The target was a putative amidohydrolase, or omega amidase, from Bacillota, and the sequence used may cover just one domain. The site addressed by the antibody Fv spanned a helix, neighbouring strands and the loops around them.

Target sequence: MDKIKVAAVQMPTVADKMENVRAVKDYLDKLKDYKPDFVVLPEMFCCPYQTSNFPVYAEKDGGPVWTQLSEYARQYGIYLIGGSVPEKDDQGSVYNTSYIFDRQGKQTGKHRKVHLFDIDIIGGQNF

Starting Fv: VH: EVQLQQSGAEIVRSGASVKLSCAASGFDLKKHFVHWVKQRPEQGLEWIGWIHPASGNAAYAPKFQGKATMTADTSSNTAYLQLSRLTSEDTAVYFCNGDPLTYSEYHVNYWGQGTTLTVSS VL: DVLMTQTPLSLPVSLGDQASISCRSSQSLQDALGINYLEWYLQKPGQSPKLLIYKASNRASGVPDRFSGSGSGTDFTLKISRVEAEDLGVYYCFQTLNMPYTFGGGTKLEIK

Here is the predicted structure of the unmutated complex.
Amino acid sequence: MDKIKVAAVQMPTVADKMENVRAVKDYLDKLKDYKPDFVVLPEMFCCPYQTSNFPVYAEKDGGPVWTQLSEYARQYGIYLIGGSVPEKDDQGSVYNTSYIFDRQGKQTGKHRKVHLFDIDIIGGQNF
Amino acid sequence: EVQLQQSGAEIVRSGASVKLSCAASGFDLKKHFVHWVKQRPEQGLEWIGWIHPASGNAAYAPKFQGKATMTADTSSNTAYLQLSRLTSEDTAVYFCNGDPLTYSEYHVNYWGQGTTLTVSS
Amino acid sequence: DVLMTQTPLSLPVSLGDQASISCRSSQSLQDALGINYLEWYLQKPGQSPKLLIYKASNRASGVPDRFSGSGSGTDFTLKISRVEAEDLGVYYCFQTLNMPYTFGGGTKLEIK
């Protein structure tokens, strides 16, 4: 019976967005000999996990974080499930978004979780 | 109109270098991988490599390592292929290809018209 | 390098015939998810190649449904159910699983 190798990354998050993104490389390097088929990053791996941070860290689709995850998938020849990252659209709405990249670095999946302000209760933080 | 417009035909002496261009219009090159493909007269297609224009990172077939240098300028929406130390074996048509980074129901890739390179002794 | 072998090298057909082109790879083009990284291209005389099929069986945008791709692993087939004059040219398979990416040697479709 063939196995699919999955590696889930657990990593601390620092305030600098791109430092978090660069840290992913170190984990991918440590996984080289395991030769995973899939690597799964944590939810909101690139920013401190509080909803007040999401608008500050948010990027449009195809921004610097998206680009680097694409490059990691291509460079390491892996399916990369980007956990989730804050994404903003042209109207400024912010989403909790998971990007999936195939072994060529192409986005093969995108899932916007709950719109962060869709269930806002009288301006309170949504869960 | 969506297209990749490649630079015109070149006749270049052996030992020289040449830089071919591939300009995108009607779409954003940084949202595509750019592949380069070589076709010698009456021969098949040969993959040179690909570049990720947004990052500038490139990967080459081993045969073209040291021969080809791919670059991209996202501000001018143009990709480049530089070929060095030219020999008669470099005489060919060179195609660029824009390969979308994201799959869609309207999936297509885009090809330039090709640039004919002739290397003279 | 992955060797891509196409057969036949030349395929004469009459208009309206079915055509079938084979591509065999020296290594499996199937990944752990069962995805086959095999593309088919048509290069008409004097033109650049045009994508017909990606991931072995998916038609690219604008490609008529008379074109179909099938196969997995190391053996792939492109079929044209009813050949039209505009289908003339050289067909290439292309693998994108293992670097360097490689084309097959081509199959020339000719009307006779």

All structures and binding outcomes here were predicted computationally, and none came from an experiment. Numbering is sequential along each chain, with antibody residues marked heavy or light.

In the starting model, heavy CDR2 lay against the target helix around T67, E71 and R74. Heavy CDR3 made backbone hydrogen bonds with target Q107, while heavy D99 formed a salt bridge with target K106. Light CDR1 covered target F38 and Y79.

## Variant 1: light 32 and 33

Light A32K+L33S was predicted to destabilize the complex severely. Light A32 had only grazed target I4 and D37, but light L33 had rested against the rings of target F38 and Y79. The variant could not be placed reliably, so its contacts are unknown, though losing that hydrophobic cover is a plausible cause.

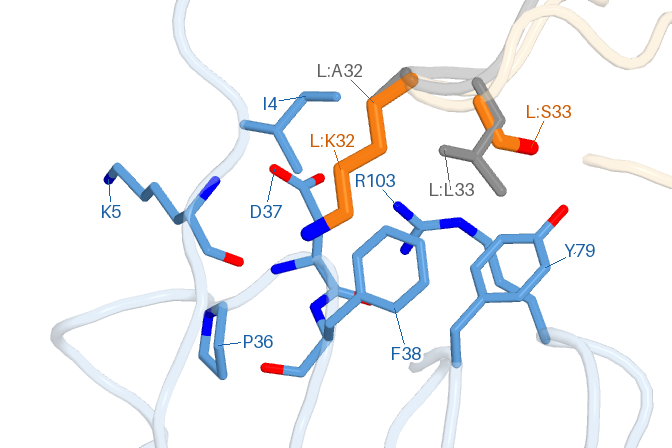
Light A32K+L33S laid onto the earlier pose near target D37, F38 and Y79, with old side chains gray, new ones orange and target residues blue. Here and below, any dashes link polar atoms that lie close in one sampled model; the text follows the consensus of the predictions, so the two can differ.

## Variant 2: light 33 and 37

With light L33S+Y37T, the modelled interaction became far weaker, and no dependable binding geometry emerged. Besides the leucine, this removed light Y37, which had hydrogen-bonded to target Y79 and leaned on Q104. Small polar side chains probably could not fill the same space. The starting design remained the parent sequence.

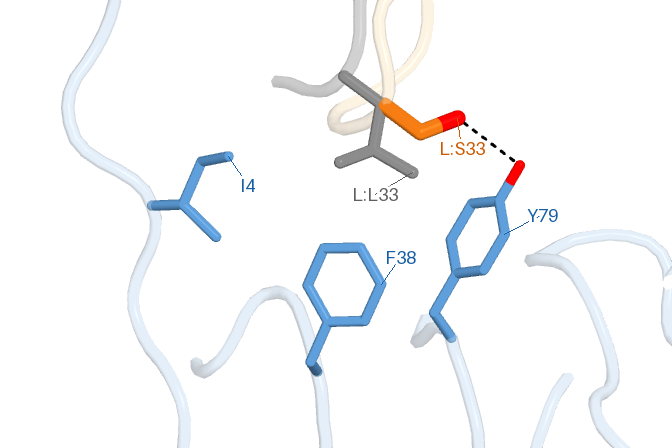
Light L33S beside target I4, F38 and Y79.

## Variant 3: heavy 54 and 101

Heavy A54R+L101V strengthened the modelled interaction and became the parent sequence. Where alanine had hardly reached target T67, heavy R54 lay against it and hydrogen-bonded to the backbone of target G62. Heavy V101 preserved the leucine's contact with target W66 and its backbone bond to Q107. The arginine's reach is an appealing explanation, but neither substitution was tested alone.

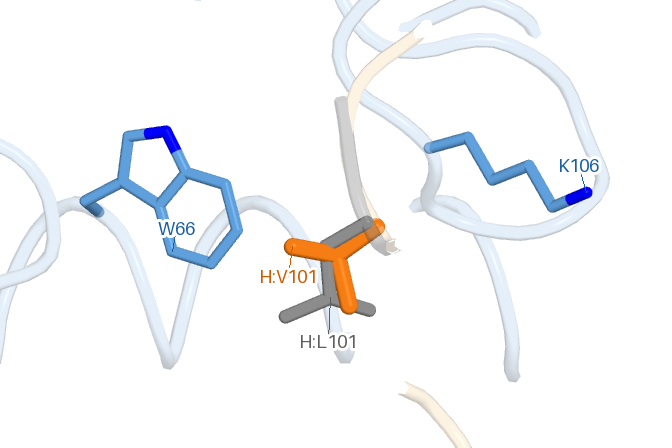
Heavy L101V near target W66 and K106.

## Variant 4: heavy 99 and light 32

A large predicted destabilization followed heavy D99W + light A32Q. Light Q32 touched target D37 much as alanine had, whereas heavy W99 lost the salt bridge to target K106 and scarcely met that lysine. The missing charge pair probably mattered, since tryptophan adds bulk but cannot balance a positive charge.

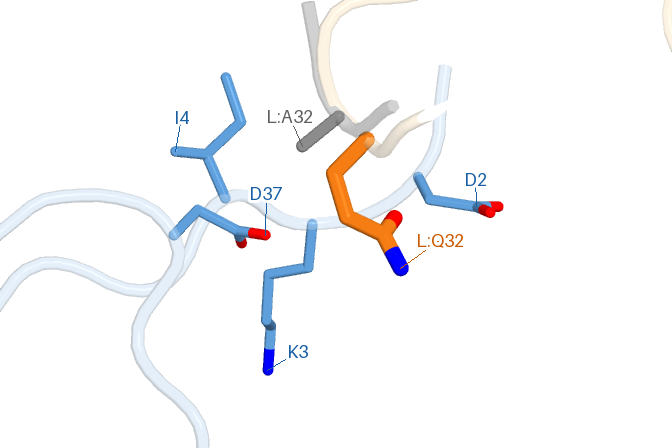
Light A32Q near target D2, I4 and D37.

## Variant 5: heavy 54, 100 and 102

Heavy R54S+P100E+T102M made the modelled interaction much weaker. Heavy S54 still met target T67 but lost the bond to G62, and heavy M102 left target Q107 for D61, G62 and W66. Heavy E100, like the proline, only brushed target K106, so its charge gained no salt bridge there. New hydrogen bonds to the target helix elsewhere evidently did not compensate.

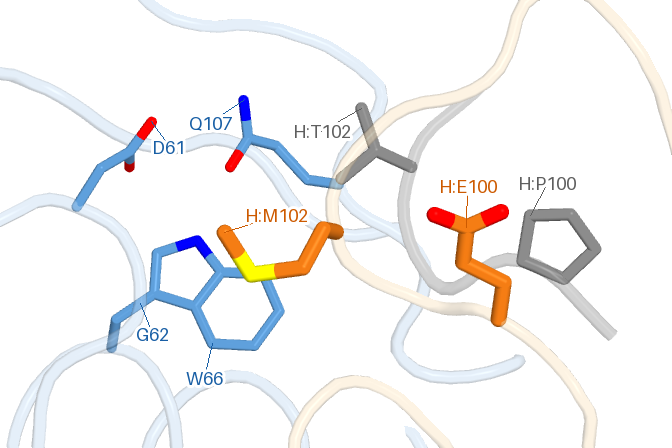
Heavy P100E+T102M with target D61, G62, W66 and Q107.

## Variant 6: heavy 100 and light 101

Heavy P100Y + light Y101S was predicted to destabilize the complex greatly. The original residues had made only glancing contact, with target K106 and Q104 respectively, and the variant had no reliable placement. The contacts do not explain the loss, although altered loop shape is a possibility.

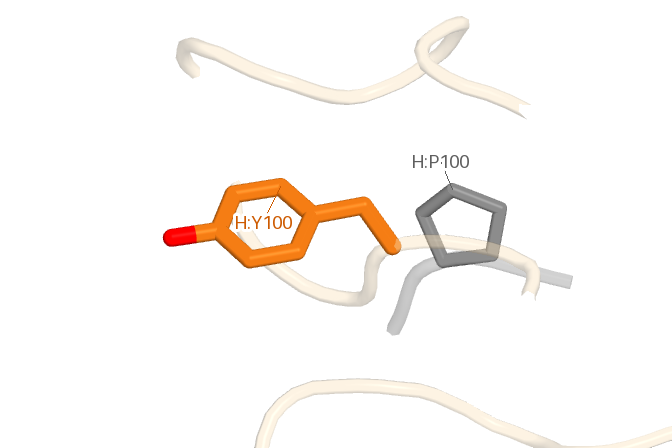
Heavy P100Y, with no target residue close enough to be drawn.

## Variant 7: light 32 and 33

The modelled interaction got weaker with light A32K+L33F. Light K32 added a salt bridge to target D37 and a contact with D2, while light F33 covered target I4, F38 and Y79, as leucine had. Those contacts leave the result unexplained. Perhaps the rigid ring fitted less well, or the new charge pair failed to repay the cost of shedding water.

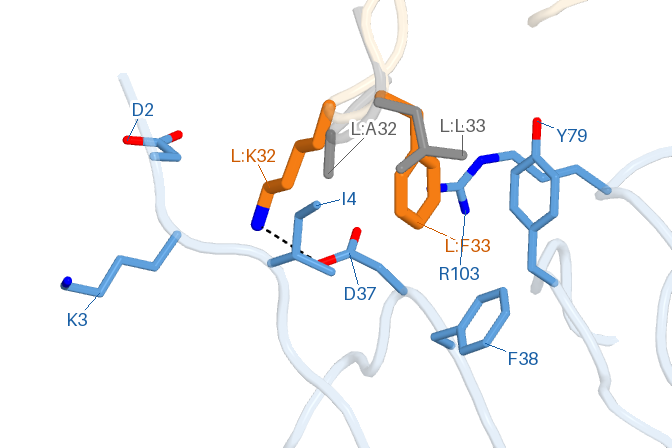
Light A32K+L33F among target D2, I4, D37, F38 and Y79.

## Variant 8: heavy 102 and 103

Heavy T102Y+Y103A was predicted to stabilize the complex, and both substitutions joined the parent sequence. Heavy Y102 kept the threonine's contact with target Q107. Heavy A103 gave up the tyrosine's hydrogen bond to target D102 and its contact with K106, yet retained the backbone bond to Q107 and still touched T108.

Elsewhere, heavy N57 gained a hydrogen bond to target E71, and heavy D99 a salt bridge to target R74. The backbone at heavy 103 appeared to matter more than its ring.

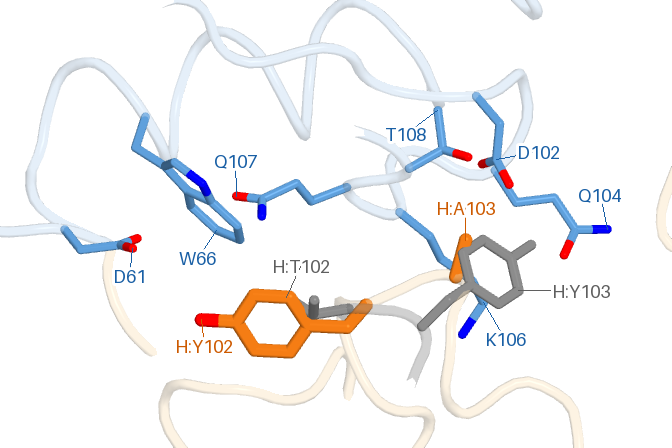
Heavy T102Y+Y103A around target D102, K106, Q107 and T108.

## Variant 9: heavy 100, 104 and 109

Heavy P100S+S104R+N109E gave a stronger modelled interaction and was carried forward as the parent sequence. Heavy P100 had by then acquired a backbone hydrogen bond to target K106, which serine reduced to a faint contact. Heavy 104 and 109 had no consistent target contact before or after.

The benefit may therefore have been indirect. Heavy W50 regained contact with target Q104 and heavy H52 bonded to target S70, although the salt bridge to target R74 disappeared.

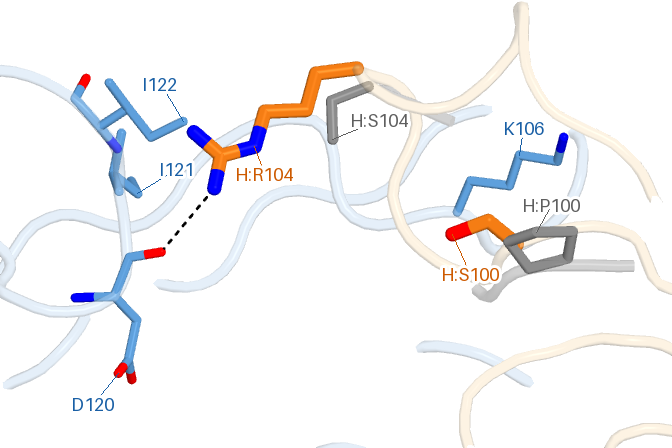
Heavy P100S+S104R with target K106, D120, I121 and I122.

## Variant 10: heavy 103 and 104

Heavy A103G+R104S left the modelled interaction essentially unchanged, so the parent sequence stayed. Glycine lost the contact with target T108 but kept the backbone bond to Q107, and heavy 104 still had no steady partner. Neither the alanine's methyl group nor the arginine seemed essential.

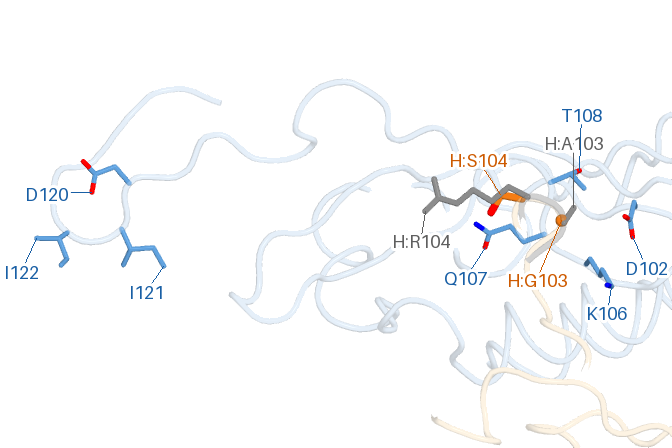
Heavy A103G+R104S near target Q107, T108 and D120.

## Variant 11: heavy 52, 103 and 104

The modelled interaction weakened sharply with heavy H52L+A103P+R104S. Heavy L52 sat against target T67 and E71 but lacked the histidine's hydrogen bond to S70. Heavy P103 touched target Q107 without the backbone bond, consistent with proline having no amide hydrogen to donate. Because heavy R104S had been tolerated in variant 10, the other two substitutions are the likelier causes.

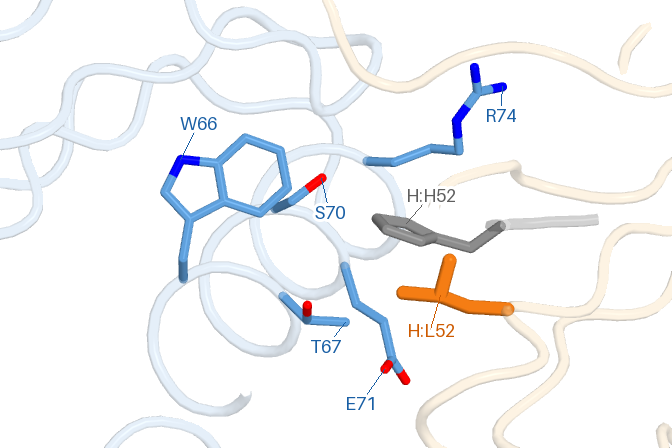
Heavy H52L facing target T67, S70 and E71.

## Variant 12: heavy 54, 55 and 103

Heavy R54L+S55Q+A103T was predicted to be strongly destabilizing. Heavy L54 exchanged the arginine's contact with target W66 for G63, and heavy Q55 bonded to the backbone of target P64, whereas serine had bonded to E71. Heavy H52 also lost target S70. Heavy T103 kept the backbone bond to target Q107 and added contact with K106. Either the rearranged helix contacts or the branched threonine could have been responsible.

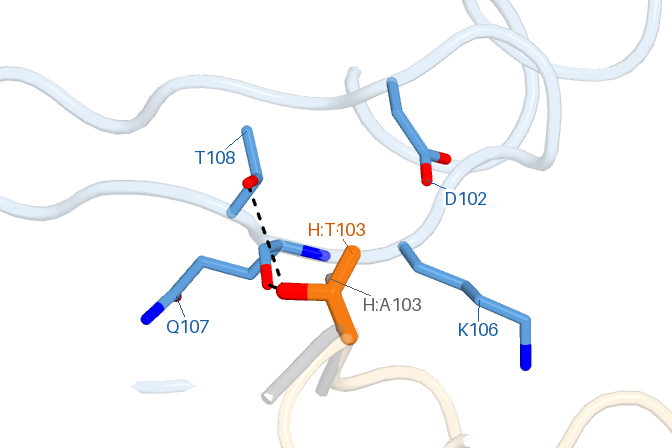
Heavy A103T beside target D102, K106, Q107 and T108.

## Variant 13: heavy 102 and 103

Heavy Y102R+A103V produced a far weaker modelled interaction. Heavy R102 gained a salt bridge to target D61 and a hydrogen bond to Q107, while heavy V103 kept the backbone pairing and also touched target K106. These local gains do not account for the outcome. Heavy W50 lost target Q104 and heavy H52 lost target S70, suggesting that the wider interface had shifted.

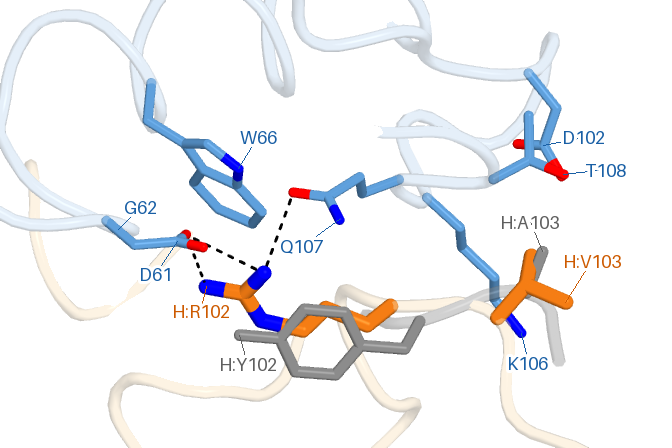
Heavy Y102R+A103V with target D61, W66, K106 and Q107.

## Variant 14: heavy 54 and 99

Heavy R54K+D99T was predicted to destabilize the complex. Heavy K54 bonded to the backbone of target G62 but no longer rested on W66 and T67. Heavy T99 lost the salt bridge to target K106, echoing variant 4 and supporting a role for the aspartate, although neither variant isolated it.

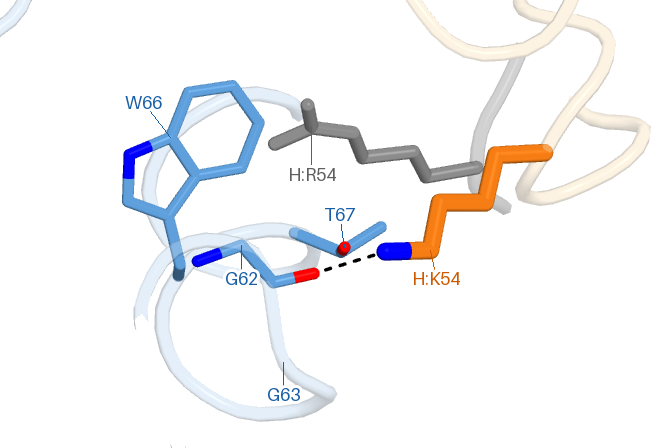
Heavy R54K near target G62, W66 and T67.

## The resulting design

Variant 9 was the best overall, with a modelled interaction far stronger than that of the starting Fv. It carried heavy A54R+P100S+L101V+T102Y+Y103A+S104R+N109E and an unchanged light chain.

Final Fv: VH: EVQLQQSGAEIVRSGASVKLSCAASGFDLKKHFVHWVKQRPEQGLEWIGWIHPRSGNAAYAPKFQGKATMTADTSSNTAYLQLSRLTSEDTAVYFCNGDSVYAREYHVEYWGQGTTLTVSS VL: DVLMTQTPLSLPVSLGDQASISCRSSQSLQDALGINYLEWYLQKPGQSPKLLIYKASNRASGVPDRFSGSGSGTDFTLKISRVEAEDLGVYYCFQTLNMPYTFGGGTKLEIK

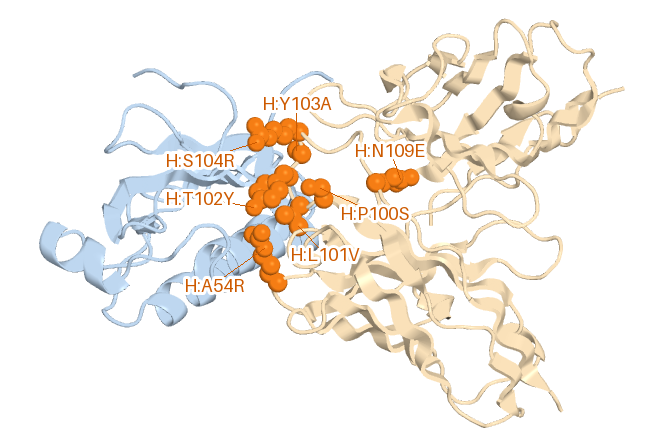
The whole final complex, with the target pale blue, the binder pale orange and side chains that differ from the start as orange spheres.

## What this target wants

The predictions favored a heavy CDR3 whose backbone paired with target Q107 through heavy 101 and 103. Valine at heavy 101 covered target W66, tyrosine suited heavy 102, and aspartate at heavy 99 matched target K106. Alanine or glycine was accommodated at heavy 103, whereas combinations containing proline, threonine or valine there fared much worse.

Along the target helix, the preferred design used aromatic heavy F33 and W50 against R74, a long heavy R54 against W66 and T67, and polar heavy H52, S55 and N57 for hydrogen bonds to S70 and E71. On the other chain, it kept hydrophobic light L33 over target F38 and Y79, light D31 and Y37 bonded to target Y79, and light T96 bonded to target Q104.

The predictions argued against shrinking that light-chain cover, removing the charge at heavy 99, interrupting the backbone pairing, or adding local contacts at the expense of those along the helix.